# Changing a minibinder against Desulfurivibrio PilZ

The target is the type IV pilus assembly protein PilZ from Desulfurivibrio.

Target sequence: MNQEQVTRHSFRLPVSGLDEVTVKINGREREIFNLSNHGIGVRFRPPEAFDPEGPPLAVELKLGDVDLRLTGKVVHISREGNDYLCGIDLVDLDETSRQHLLAHVARLRAQLFKSDE

Starting binder: MSIIEQILADPEAASKFPDIEVLEKFAEENGIPVPVEDEGSYITFDIATNDKDYQLFFRYDKNGRLRGVVVINIKTNEVKKAKFKFKRR

A model of the two together, with the target as the first chain:
């Protein structure tokens, strides 16, 4: 048998309010921090909390003028100073949603290499 | 300090990989998977350090020459960049 490729890592791209990306999780708006091909990162502070062993999350992700209704699973919580970062994988993406997500991620990636004029 | 760590500190050090074949050989020698997407225009590393996680993006043009490097701290969103010019002929 030939060598098998290991699955690629999901790469997380910074997102700010000017990128027209917003997210609601279980109906509550959250501060999105980064975006990848398979997931989102959100920043939070107590008393806000995420349960890494909790049920799947209802994720409403707005990418510019496109609204996606998705399912998420908490995969990571880390602390950075007084803030926390929650990594949420988007599970069971249908093809249309996946295409919109990939297009937006590609645009963010291209912006990383653009000249700052 | 490894070349990857040098690049995380100063993206201009990526000039040690001026052609994609040089980086691909480095990746092969170190067991680093190379993404196969749209002719492999980007190669990335997901690097854990003692205190921080980083992403490192290399961009090569269709002639395989280095055009840019971006370093992202995924916990803070701090970004460092370097750009590289074509060598003529």

Every structure here, and every gain, loss or tie in binding, is a computed estimate rather than a measurement.

1. Is F57M a change I'd regret ordering, going by the predictions? No, it improves predicted binding. On the binder's third strand, F57 lies against target F11, L13 and F113. Methionine keeps both phenylalanines and trades L13 for R109, while binder I72 loses target L112. A flexible, greasy chain may fit between these rings better than another rigid ring. This variant becomes the parent.

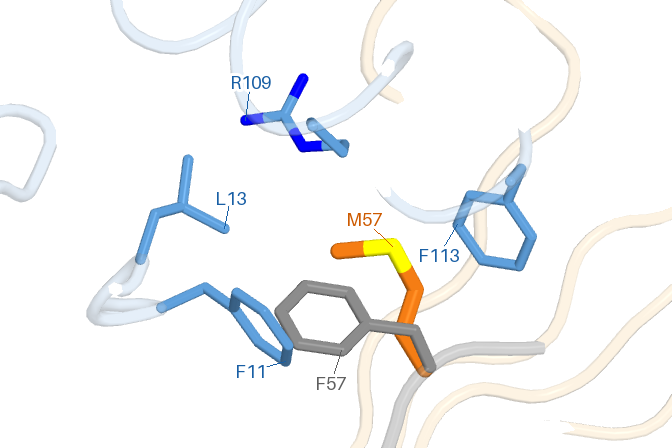
F57M with target F11, L13, R109 and F113; the old side chain is gray, the new one orange and the target's residues blue. Dashes in these pictures mark polar contacts in a single prediction; the text follows the consensus of the predictions, so the two can differ.

2. Is predicted binding preserved, improved or reduced by D38E/M57Q? Reduced. Binder position 38 has no lasting target contact either way, but Q57 gives up target R109 and F113, keeping only F11. A polar amide probably suits this oily spot poorly, though the two changes aren't separated.

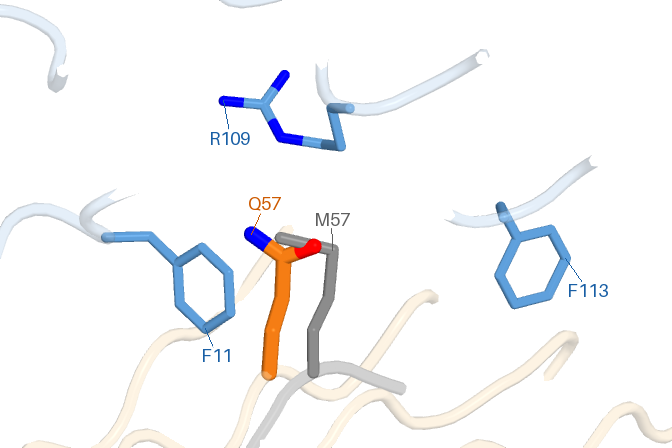
M57Q with target F11, R109 and F113.

3. Would P33S/N77Q compromise the binder's modelled hold? Yes, likely so. Serine in the binder's loop only grazes target V6, where proline rested. On the fifth strand, the longer Q77 still meets target P14 and F33 but drops asparagine's hydrogen bond to the F33 backbone. Either loss could matter.

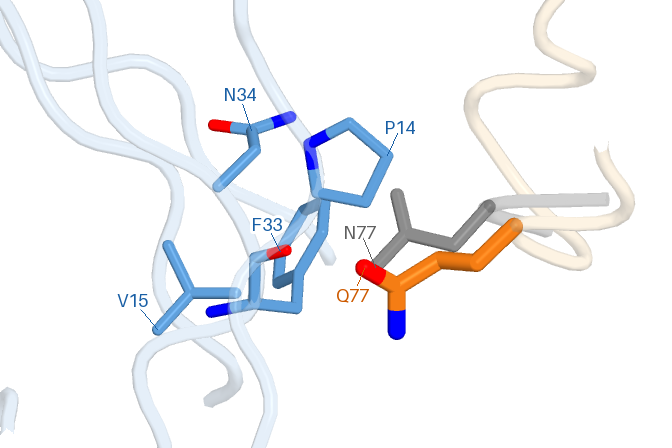
N77Q with target P14, V15, F33 and N34.

4. Does T44E reduce how well the binder is predicted to hold on? No, the hold is about the same. This second-strand position swaps contact with target F11 for a salt bridge to R109, and binder M57 picks up target L112. Gains and loss may cancel. The parent keeps threonine.

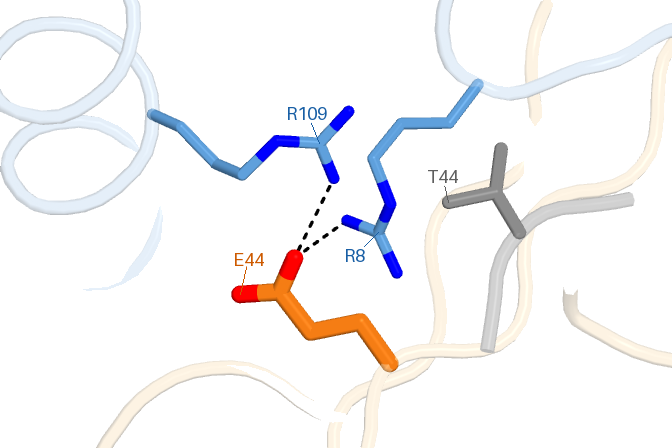
T44E with target R8 and R109, the old binder laid onto the new pose.

5. Would I regret ordering V70P? Probably; predicted binding gets worse. Valine on the fourth strand touches both L112 and F113 of the target's helix, and proline reaches only F113. The binder repositions, and its K81 also loses its side contact with L112. Proline lacks the backbone NH that strands pair through, so it may distort the sheet.

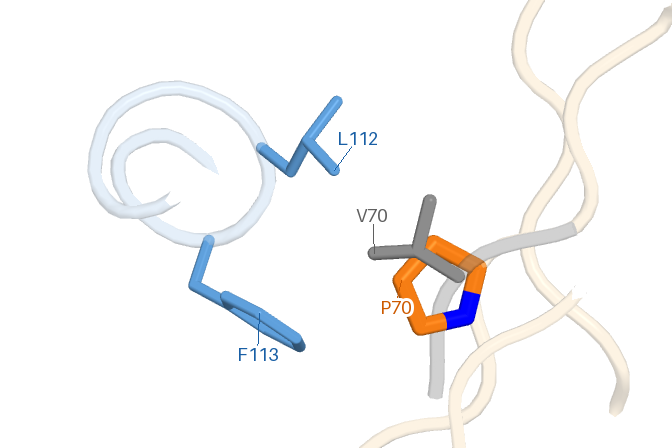
V70P with target L112 and F113.

6. Does I72M/K81S preserve, improve or reduce computed binding? It reduces it. M72, on the fourth strand, meets target F11 and P14 just as isoleucine does. On the fifth, K81 leans on target L112 and hydrogen-bonds to its backbone, while the short serine makes no lasting contact, and the binder moves. Losing lysine's reach is a plausible cause, though M72 may contribute.

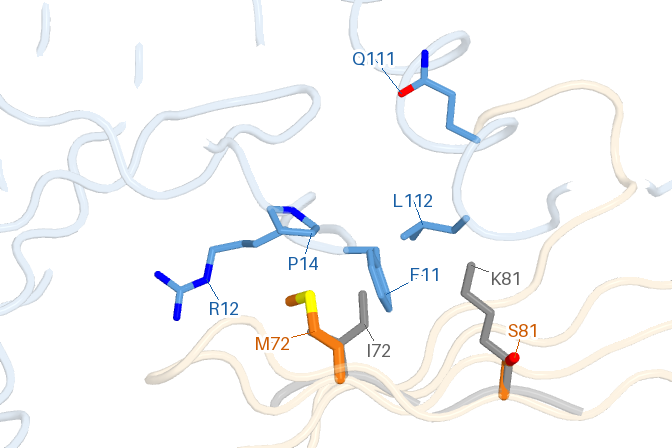
I72M/K81S with target F11, R12, P14, Q111 and L112.

7. Is I72Y likely to compromise the modelled hold? Yes, it weakens it. Tyrosine keeps target P14, exchanges F11 for R12 and hydrogen-bonds to N34. The binder settles differently: its A48 and V79 gain target F11 and P14, but its M57, K75 and N77 lose R109, E80 and P14 respectively. The ring seems too bulky to fit without unseating other contacts.

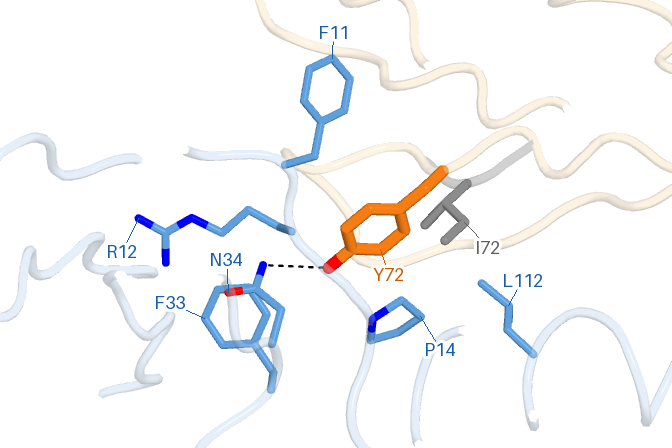
I72Y with target F11, R12, P14, F33, N34 and L112.

8. Does I74M/N77E loosen the predicted grip? Yes, the grip is reduced. Binder loop position 74 only brushes the target either way. E77 keeps target P14 and hydrogen-bonds to S16, but leaves F33 and its backbone. The binder shifts, gaining contacts with target V6 and R8 while its K75 loses E80. The new contacts apparently don't repay the losses.

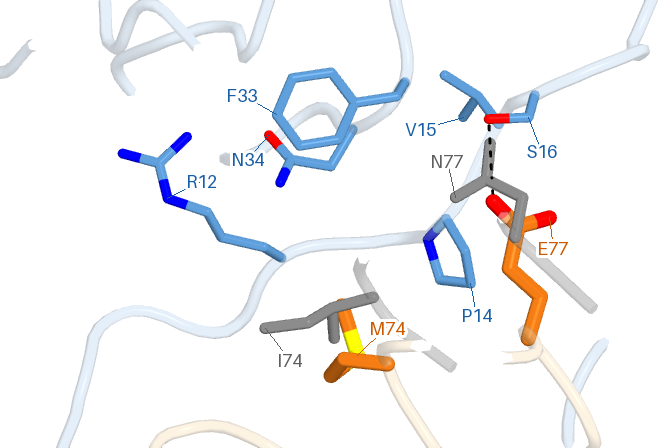
I74M/N77E with target R12, P14, V15, S16, F33 and N34.

9. Is K75R an order I'd regret? Not really; predicted binding is essentially unchanged. Lysine in this binder loop rests against target E80, whereas arginine only skims that area, and binder M57 gains target L112. The position seems to accept either positive side chain. The parent keeps lysine.

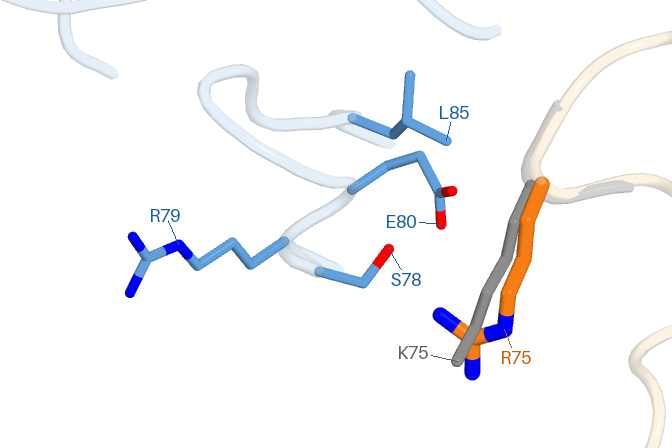
K75R with target S78, R79, E80 and L85.

10. Is modelled binding preserved, improved or reduced after E39D/N77H? Greatly reduced. Shortening the binder's loop glutamate removes its faint contact with target A106 and R109. H77 retains target P14, F33 and the backbone hydrogen bond, and adds a bond to S16. The binder moves, its T44 gaining target R109 and its K81 losing side contact with L112. These contacts don't explain so large a drop.

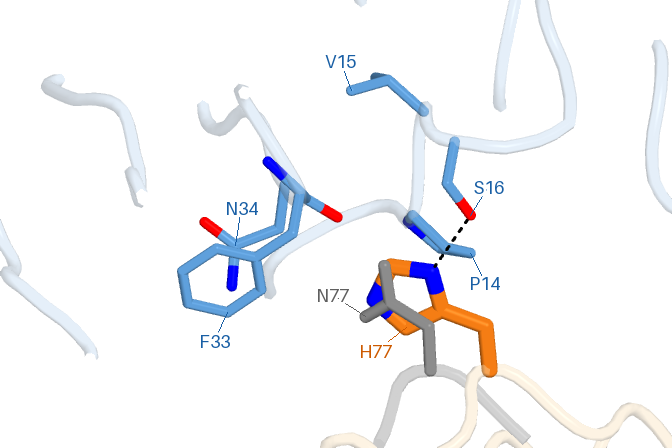
N77H with target P14, V15, S16, F33 and N34.

11. Would Q55W compromise the computed hold? Yes, probably. On the third strand, Q55 lies against target F11 and R12 and hydrogen-bonds to the R12 backbone. Tryptophan touches S10 and F11 but abandons R12, while binder M57 gains target L112. A loop's exposed backbone needs polar partners, which likely makes the amide worth more than a large ring.

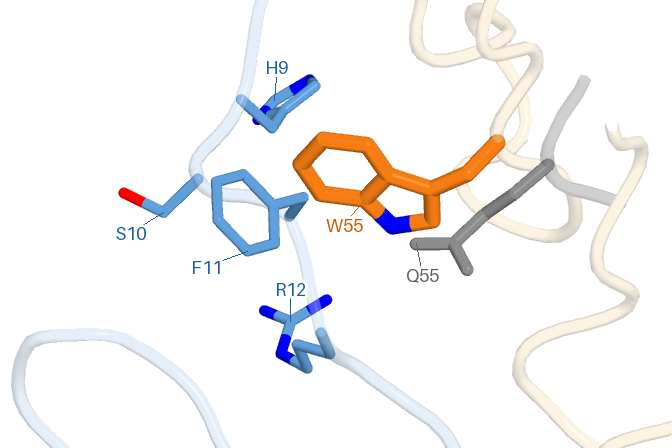
Q55W with target H9, S10, F11 and R12.

12. Does P35L/D46T reduce the binder's predicted hold? No, the hold becomes firmer. P35 and D46, on the first and second strands, hardly reach the target. Leucine now contacts target V6 and F11, threonine also meets F11, and binder P33 gains target H9. Surrounding the F11 ring with more nonpolar surface probably helps, though neither change can be credited alone. Both join the parent.

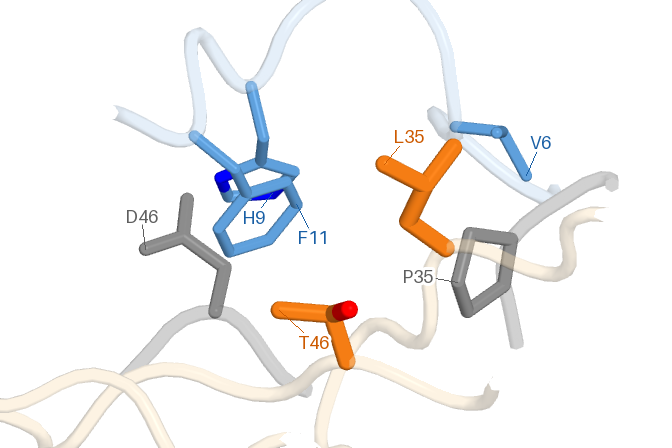
P35L/D46T with target V6, H9 and F11.

13. Would I regret ordering R59K/G68Q? No, it improves predicted binding. K59, on the third strand, stays against target F113 as arginine does. On the fourth, glycine offers almost nothing, whereas Q68 touches F113 and hydrogen-bonds to its backbone. Binder Y42 and M57 gain target F113 and L112 respectively, while binder L35 loses V6, and V70 and V79 lose L112. Enclosing F113 more fully may account for the pair's gain. Both changes are carried forward.

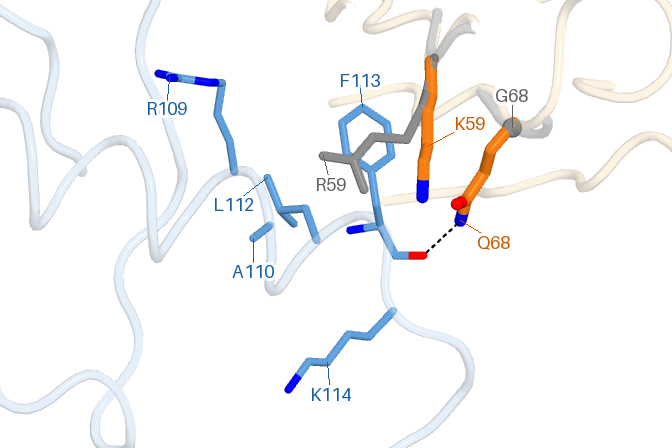
R59K/G68Q with target R109, A110, L112, F113 and K114.

14. Is predicted binding preserved, improved or reduced with Y42H/I72Q? Sharply reduced. Histidine in the binder's loop loses tyrosine's contact with target F113. Q72 keeps target P14 and adds a hydrogen bond to the R12 backbone, but binder M57 loses target L13 and R109. Both changes remove hydrophobic surface, which the new bond seemingly cannot replace.

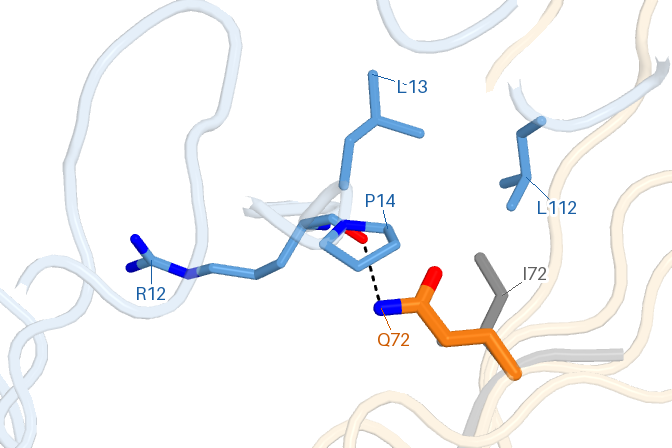
I72Q with target R12, L13, P14 and L112.

15. Would F58R/I72E compromise the modelled hold? Yes, severely. The variant has no reliable predicted placement, so its contacts can't be read. In the parent, I72 rests on target P14, while third-strand F58 hardly meets the target and may support the binder's own core. A charge could be costly at either hydrophobic site.

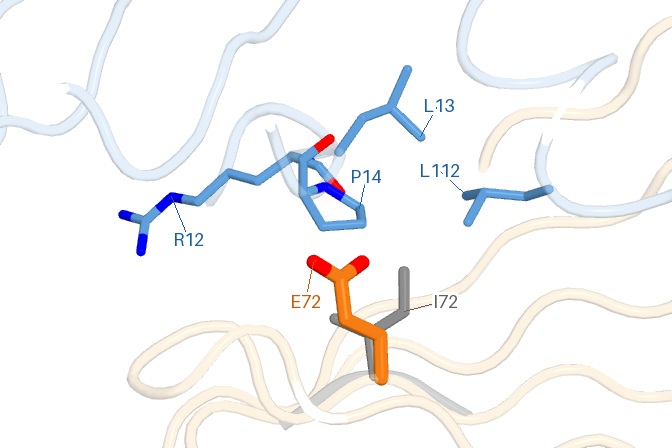
I72E with target R12, L13, P14 and L112.

16. Does E39A/Y42F lessen the computed hold? Yes, the hold is reduced. In this parent, E39 forms a salt bridge with target R109, which alanine cannot make. F42 loses target F113 despite keeping a ring, and binder T44 loses R109. The binder's loop appears to let go of the target's helix, though the blame can't be divided.

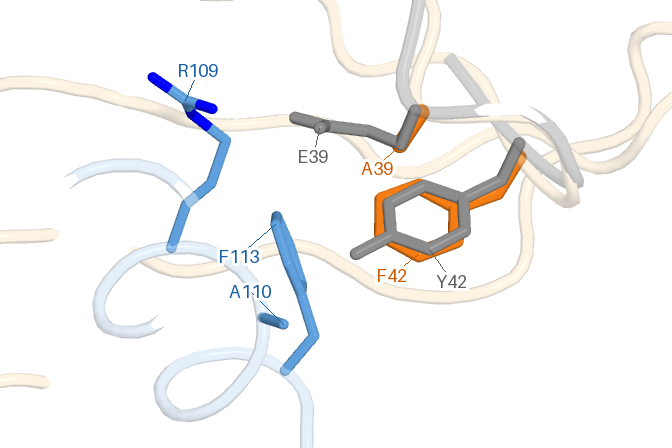
E39A/Y42F with target R109, A110 and F113.

17. Is E39R/Q55F something I'd regret ordering? Very probably; predicted binding gets far worse. No dependable arrangement of the complex emerges, so any explanation rests on the parent. Arginine puts a positive charge where glutamate pairs with target R109, and phenylalanine cannot make Q55's hydrogen bond to the target R12 backbone.

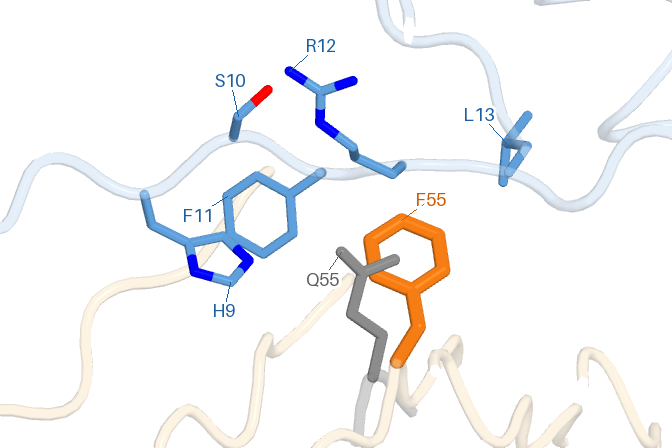
Q55F with target H9, S10, F11, R12 and L13, the variant laid onto the earlier design's pose.

18. Does L35V/K52D preserve, improve or reduce predicted binding? It reduces it. V35 still touches target F11, and D52, in a binder loop, turns a glancing contact into a salt bridge with target R8. The contacts don't explain the decline, although the shorter valine may cover F11 less well.

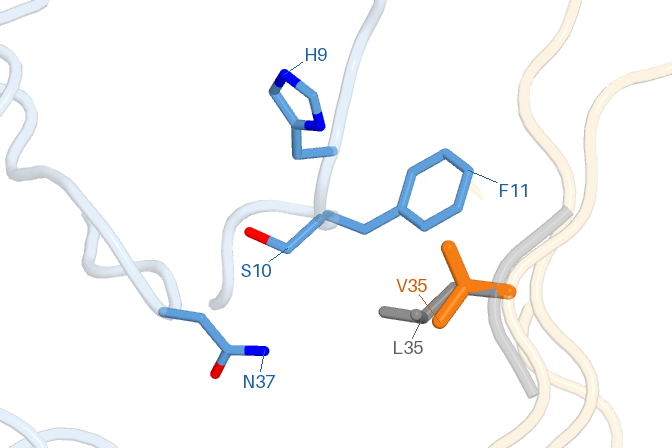
L35V/K52D with target H9, S10, F11 and N37.

The best design is the variant from trial 13, carrying P35L/D46T/F57M/R59K/G68Q. It is predicted to bind far better than the start, and its interface is modelled with confidence.

Final binder: MSIIEQILADPEAASKFPDIEVLEKFAEENGIPVLVEDEGSYITFTIATNDKDYQLMFKYDKNGRLRQVVVINIKTNEVKKAKFKFKRR

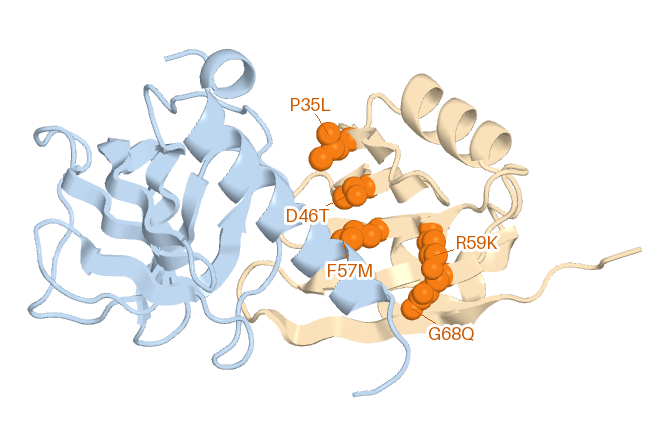
The whole final complex, with the target pale blue, the binder pale orange and side chains that differ from the start as orange spheres.

The predictions favor a binder that covers two target patches: the loop from F11 to P14, and the helix bearing R109, L112 and F113. Flexible, hydrophobic M57 spans them. At the loop, they favor L35 and T46 around target F11, and a compact hydrophobic I72 against P14. At the helix, binder Y42, T44, K59, Q68 and V70 gather around target F113, while the acidic E37 and E39 pair with R109.

They also favor polar side chains that reach the target's backbone: binder Q55 to R12, N77 to F33, Q68 to F113 and K81 to L112. Binder positions 44 and 75 show some freedom, tolerating glutamate and arginine respectively in an earlier parent.

The changes to avoid on their own are proline at 70, tyrosine at 72 and tryptophan at 55. Polar residues at 57 or 72, serine at 81 and replacements of E39, Y42 or N77 also look unfavorable, though each comes only paired with another change. An extra hydrogen bond or salt bridge is no guarantee of better predicted binding, especially when it displaces existing contacts.